# Side-chain changes at the interface between a minibinder and a DUF2185 protein

Target, a DUF2185 domain-containing protein from Gammaproteobacteria: MNKNVFDISEDTVVVTSTYIVKEKMPILYVMHEFDEVEGVIWQFHSGNNDYETDKILLVSLKNILNIDTTISDVSNLPVGFIARRKFIGDEWVFCQE

Starting design, an 81-residue minibinder: MTYEEKIKIAKSLREILEILLEEGDGDDKAVKATIRQIDRLLDKAENNRPIDPEYYMIKIARLKLRIKKLQKRFGVYIDIN

The site on the target is built largely from strands and loops. It includes an aromatic and nonpolar surface (Tyr29, Met31, His45, Tyr51) with Arg84 at its edge, an acidic stretch from Glu33 to Glu38, and a patch around Thr53 and Ile56. The binder meets it with helix 3, the preceding loop and part of helix 2.

All structures and effects described here come from computation, not from experiment. Each step makes two changes to the binder and is compared with the baseline, the best design up to that point.

## The acidic stretch and the neighboring strands

Step 1, Q37M with R62M, gives a predicted gain and becomes the baseline. In helix 3, Arg62 forms salt bridges with target Glu33, Asp35 and Glu38, whereas Met62 lies against target Val15 and Ile56. In helix 2, Met37 gives up the glutamine's hydrogen bond to target Asp35. Nonpolar burial may be worth more here than salt bridges, which must compete with water, although neither change is tested alone.

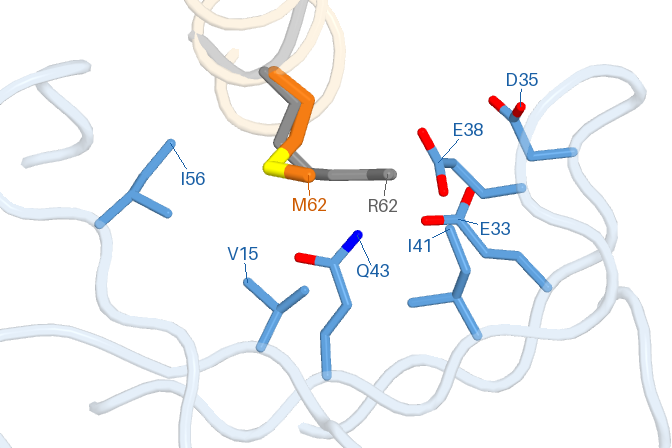
R62M near target Val15, Glu33, Asp35, Glu38 and Ile56, with the old side chain in gray, the new one in orange and target residues in blue. Throughout, dashed lines are the polar contacts of just the one model drawn; the text goes by what most predictions agree on, which may be fewer bonds.

Step 2 combines A30N and I58T, and predicted affinity falls sharply. Ile58, in helix 3, rests on target Tyr29, Met31, His45 and Tyr51, but the smaller, more polar threonine reaches only Met31. Asn30, in helix 2, adds contact with target Val37. Poorer filling of the aromatic surface is the likelier cause, and the baseline is kept.

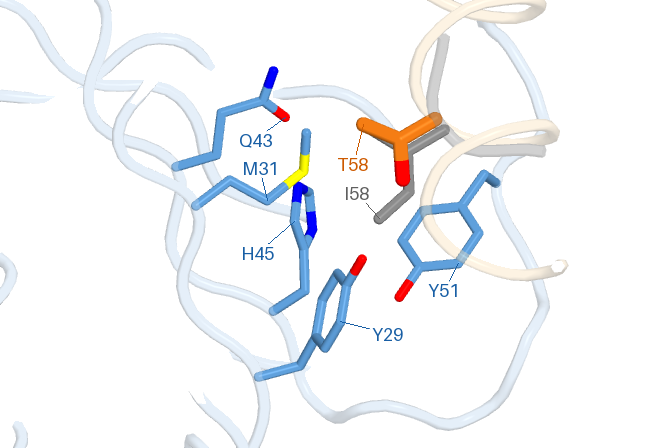
I58T with target Tyr29, Met31, His45 and Tyr51.

In step 3, K59R and R66I, both in helix 3, are strongly disfavored by the calculation and are dropped. Arg59 keeps the lysine's salt bridge to target Glu33 and adds one to Asp35. Ile66, however, loses the arginine's pairing with Asp35 and its contact with target Val37, which suggests that an extra bridge from position 59 cannot replace Arg66.

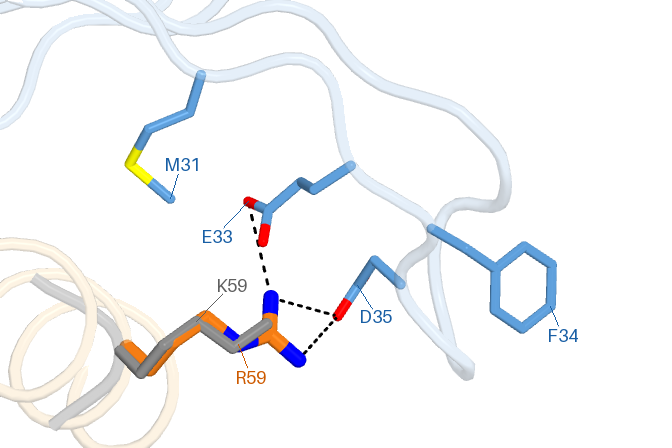
K59R with target Met31, Glu33 and Asp35.

With A30V and A61V in step 4, predicted affinity rises, and both are carried forward. Ala61, in helix 3, offers a backbone hydrogen bond to target Thr53, while valine fits against target Tyr51, Glu52, Thr53 and Ile56. Val30 settles onto target Val37, which alanine only grazes. Both branched side chains appear to fill space that a methyl group leaves open.

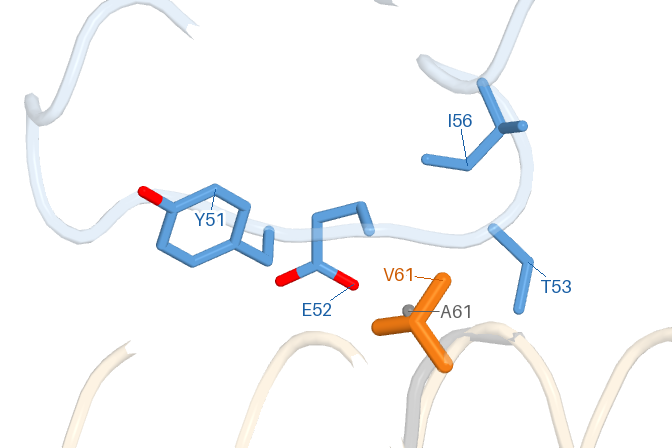
A61V with target Tyr51, Glu52, Thr53 and Ile56.

## Charged contacts and the Tyr29 surface

Step 5 pairs D52E with R66A, for a large predicted loss that leaves the baseline in place. In the loop before helix 3, the glutamate preserves the contacts of Asp52, including a hydrogen bond to target Tyr29 and a salt bridge to Arg84. Ala66 cannot pair with target Asp35 and scarcely reaches Val37. As in step 3, removing Arg66 is the more plausible cause.

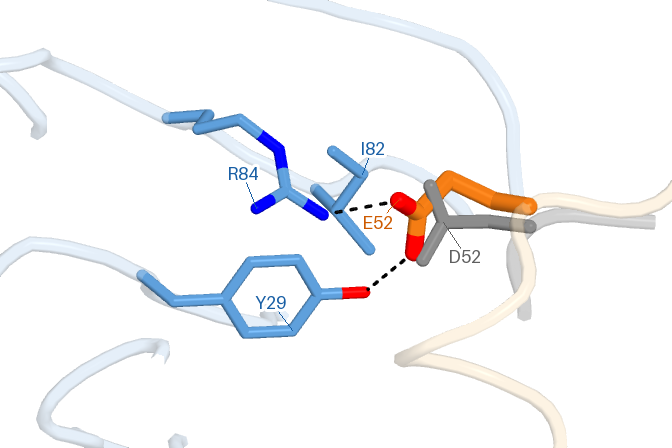
D52E with target Tyr29, Ile82 and Arg84.

D52A and R66N, in step 6, are predicted to be severely damaging and are discarded. The calculation finds no reliable binding arrangement, so new contacts cannot be described. The changes remove the charges that pair with target Arg84 and Asp35, possibly loosening both sides of the interface at once.

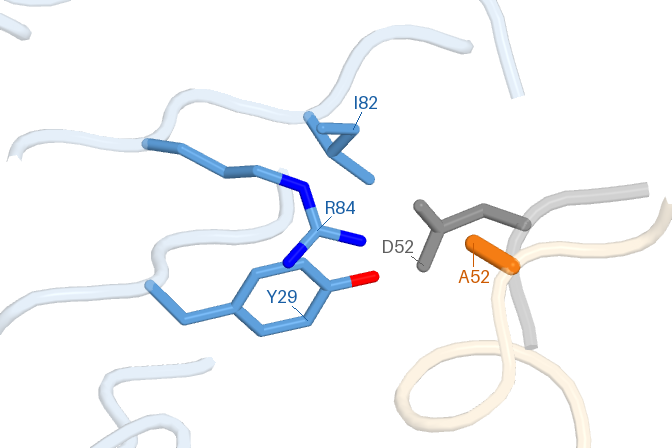
D52A with target Tyr29, Ile82 and Arg84.

Step 7 introduces R36K and I58K, which are predicted to impair binding greatly and are not retained. Here too the binder's placement is uncertain. Lysine at position 36, in helix 2, could in principle keep the arginine's salt bridge to target Glu36. At position 58 it brings a charge to a largely nonpolar surface, probably the costlier change.

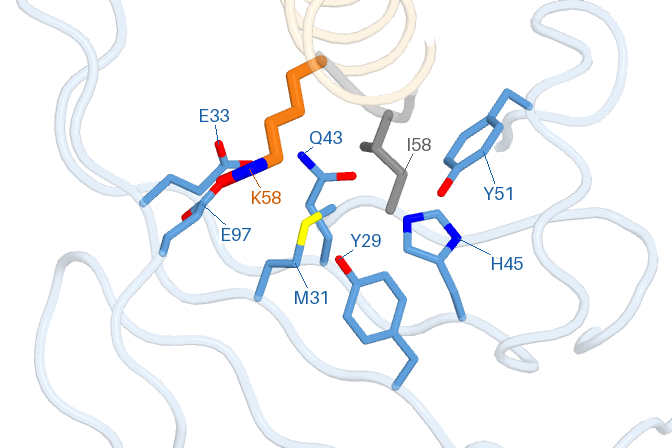
I58K with target Tyr29, Met31, His45 and Tyr51.

## The Thr53 patch and the rim

For K59N with L65Y, step 8 returns a predicted loss, and the baseline stands. Lys59 by now bridges to both Glu33 and Asp35 of the target, and the shorter, neutral asparagine pairs with neither. Tyr65, in helix 3, covers target Thr53 and Ile56 as leucine does. The lost charge may explain the result, but a cost from the bulkier ring cannot be excluded.

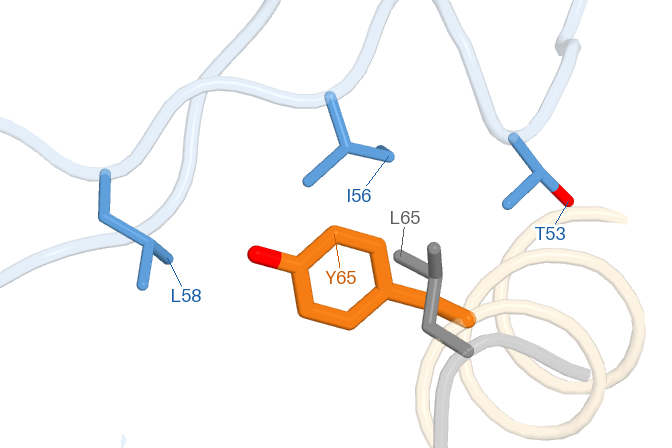
L65Y with target Thr53, Ile56 and Leu58.

The calculation disfavors R36A with L65F in step 9, so neither is kept. Ala36 loses the salt bridge to target Glu36, and binder Ala33 also loses contact with that residue. Phe65 extends past target Thr53 and Ile56 to Leu58, but this wider coverage apparently does not offset the weaker hold of helix 2.

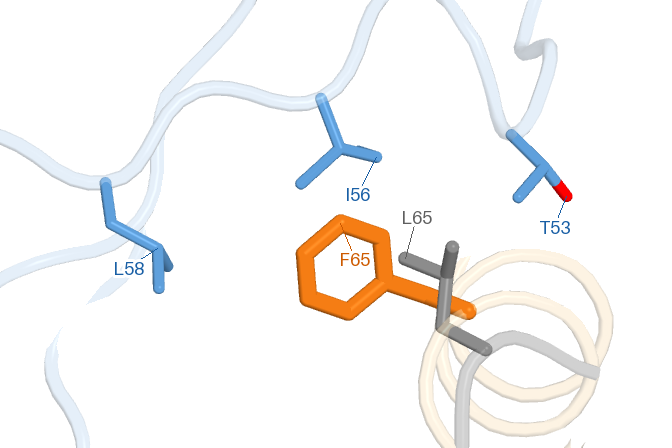
L65F with target Thr53, Ile56 and Leu58.

Step 10, E54N with K68R in helix 3, is predicted to be tolerated, without displacing the baseline. Asn54 forfeits the glutamate's salt bridge to target Arg84 but keeps hydrogen bonds to target Tyr51 and the Asn49 backbone. Arg68 forms a hydrogen bond to target Thr53, which lysine only brushes. Either the bridge matters little or the new bond compensates for it.

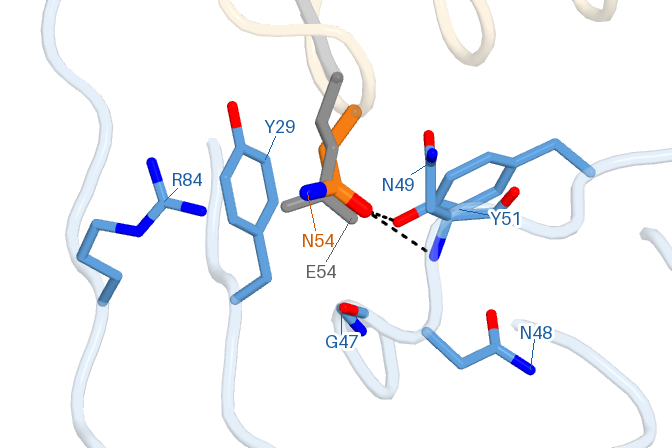
E54N with target Tyr29, Asn49, Tyr51 and Arg84.

In step 11, R40Y and Y77F are predicted to be advantageous and enter the baseline. Arg40, in helix 2, is by this stage only marginally in contact with target Glu36, and Tyr40 is similarly marginal at target Glu97. Loop position 77 makes no stable contact with the target in either form. Elsewhere, binder Asp52 gains contact with Glu97, and binder Tyr55 and Lys59 pack against target Glu33. The changed residues' own contacts do not explain the gain, which may be indirect.

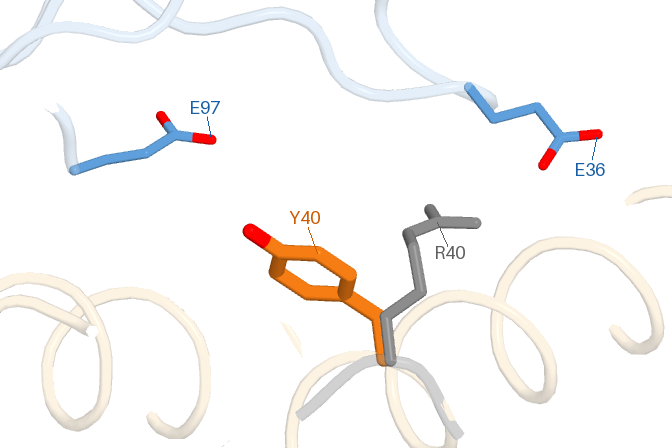
R40Y with target Glu36 and Glu97.

## Along helix 3

Step 12 brings R36F and E54I, with a steep fall in predicted affinity, and both are set aside. Phe36 loses the link to target Glu36. Ile54 still lies against target Tyr29, Gly47 and Tyr51, but can neither hydrogen-bond to Tyr51 nor pair with Arg84. The contrast with Asn54 suggests that hydrogen bonding matters at this position, though the loss of Arg36 may share the cost.

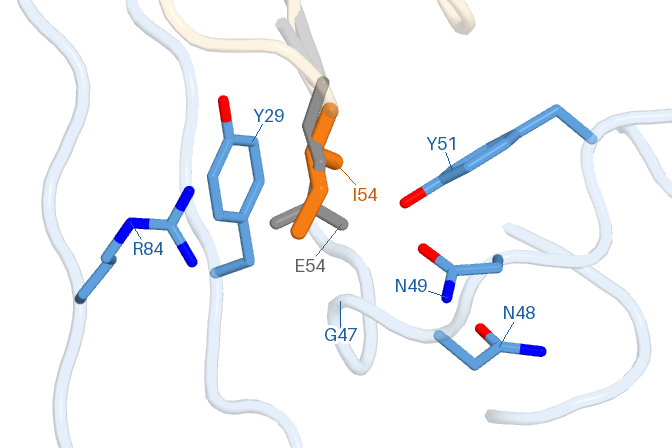
E54I with target Tyr29, Gly47, Tyr51 and Arg84.

I60L and L65I, in step 13, leave predicted affinity essentially unchanged and are not adopted. Position 60, in helix 3, has no lasting contact with the target. Ile65 covers target Thr53 and Ile56 as leucine does, so the patch seems to accept either branching pattern.

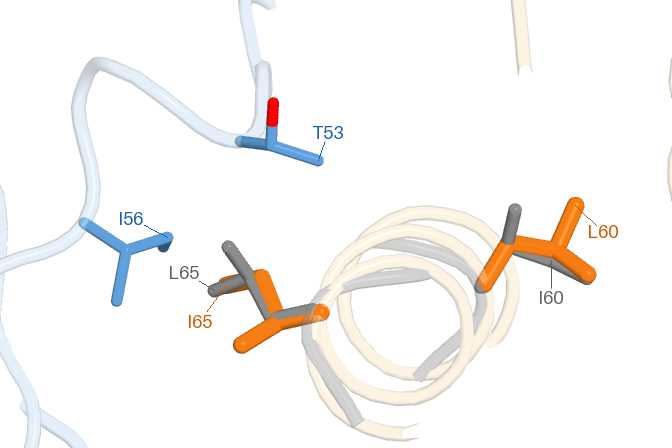
L65I and I60L with target Thr53 and Ile56.

A large predicted loss follows E54Y and I58S in step 14, and the baseline is retained. Tyr54 lies against target Tyr29 and Arg84 without the glutamate's hydrogen bond or salt bridge. Ser58 hydrogen-bonds to target Glu33 but keeps only Met31 of the isoleucine's partners. The binder shifts, and its Asp52 and Tyr55 lose interactions with Tyr29, consistent with positions 54 and 58 helping to seat helix 3.

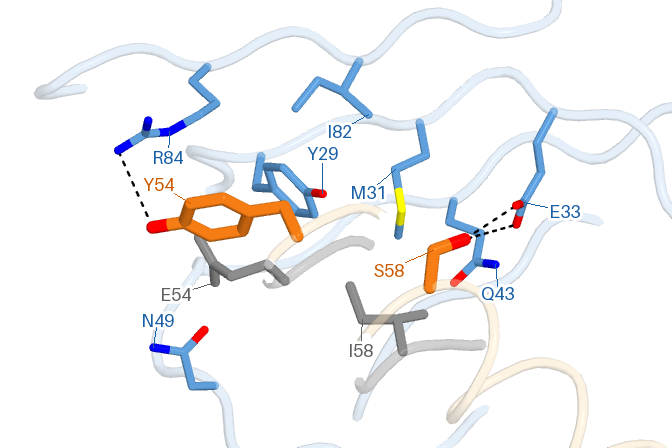
E54Y and I58S with target Tyr29, Met31, Glu33 and Arg84.

Step 15 joins L42I to L65I and is neutral by the calculation, so the baseline remains. Position 42, in helix 2, does not engage the target with either side chain, and Ile65 again reproduces the contacts of leucine.

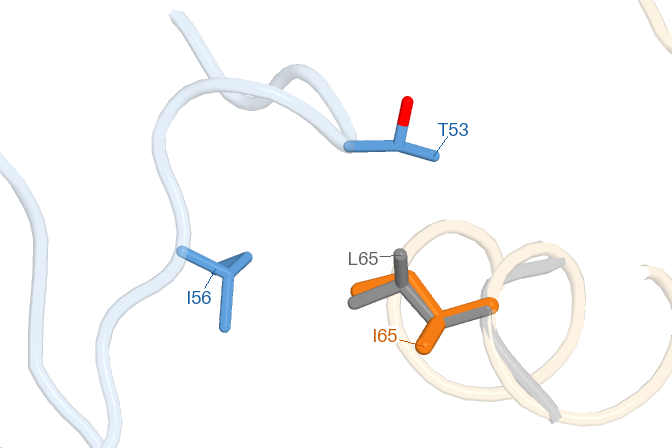
L65I with target Thr53 and Ile56.

In step 16, D27K with L65I is predicted to be tolerated, but is not carried forward. The charge reversal falls in a loop without persistent target contacts, which may be why the acidic site does not reward it. Ile65 stays on target Thr53 and Ile56.

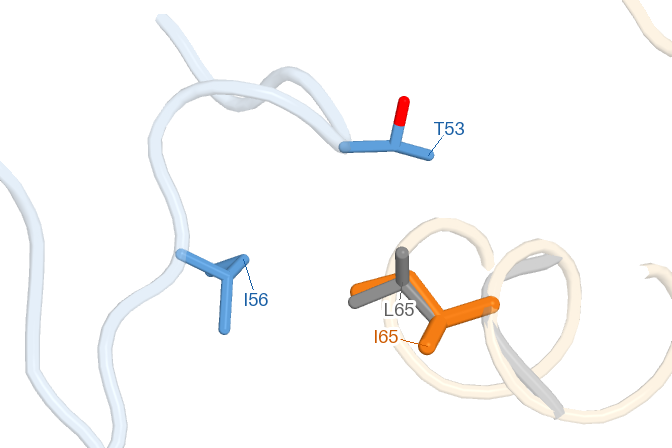
L65I beside target Thr53 and Ile56.

Y55I and K64Q, the helix 3 changes of step 17, are predicted to impair binding and are dropped. Ile55 still touches target Met31, Ile82 and Glu97, but loses the tyrosine's contact with Glu33 and its backbone hydrogen bond to target Tyr29. Binder Asp52 also disengages from Tyr29 and Ile82. Since Gln64 rests on target Thr53 as lysine does, the missing ring is the likelier cause.

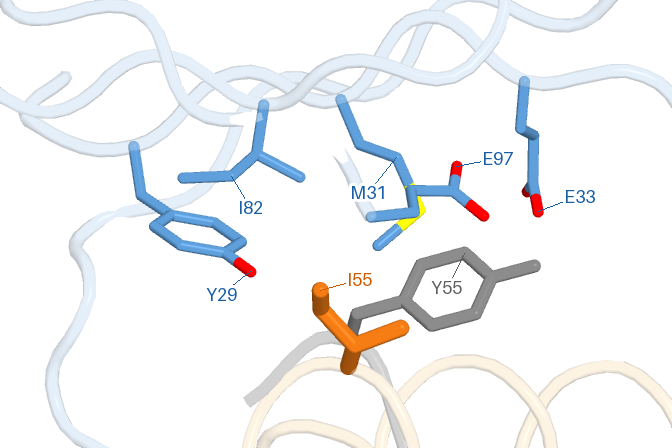
Y55I with target Tyr29, Met31, Glu33, Ile82 and Glu97.

Step 18 makes K64P and K68N, and predicted affinity falls, leaving the baseline unchanged. Both positions draw away from target Thr53, and binder Val61 loses its packing against Thr53 and Ile56. Proline lacks the backbone NH needed for helical hydrogen bonding and may distort this part of helix 3.

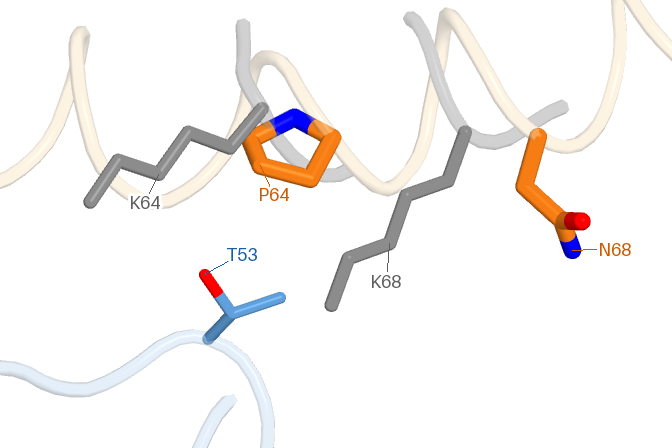
K64P and K68N with target Thr53.

## The resulting interface

The best design is that of step 11, which carries A30V, Q37M, R40Y, A61V, R62M and Y77F. It shows a large predicted gain over the start, and its interface is modelled with confidence.

Final design: MTYEEKIKIAKSLREILEILLEEGDGDDKVVKATIRMIDYLLDKAENNRPIDPEYYMIKIVMLKLRIKKLQKRFGVFIDIN

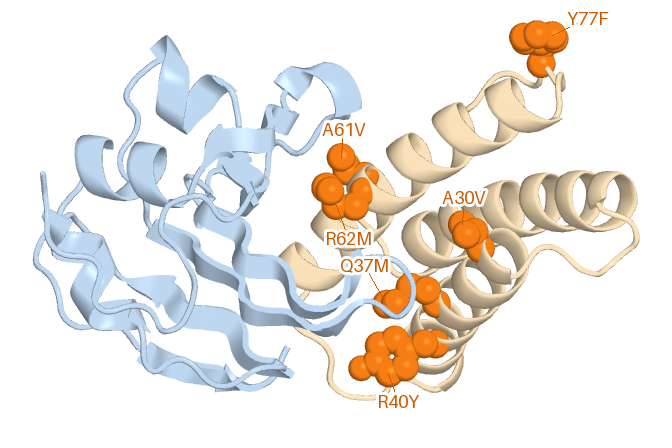
The whole final complex, with the target in pale blue, the binder in pale orange and side chains that differ from the start as orange spheres.

Because changes are made in pairs, the preferences of individual positions are inferred. The predictions favor a nonpolar center on helix 3: Ile58 on the target's Tyr29, Met31, His45 and Tyr51 surface, the ring of Tyr55 beside it, and Val61, Met62 and leucine or isoleucine at position 65 around target Ile56. On helix 2, Val30 suits target Val37.

Around this center, the calculation favors an acidic residue at binder position 52 facing target Arg84, and a side chain at position 54 that hydrogen-bonds to target Tyr51. Binder Arg36, Lys59 and Arg66 complement the target's acidic stretch, although the salt bridges from position 62 appear dispensable. The predictions argue against small polar or charged residues at position 58, loss of the basic side chains at 36, 59 or 66, bulky replacements at 54 that give up the bond to Tyr51, and proline within helix 3.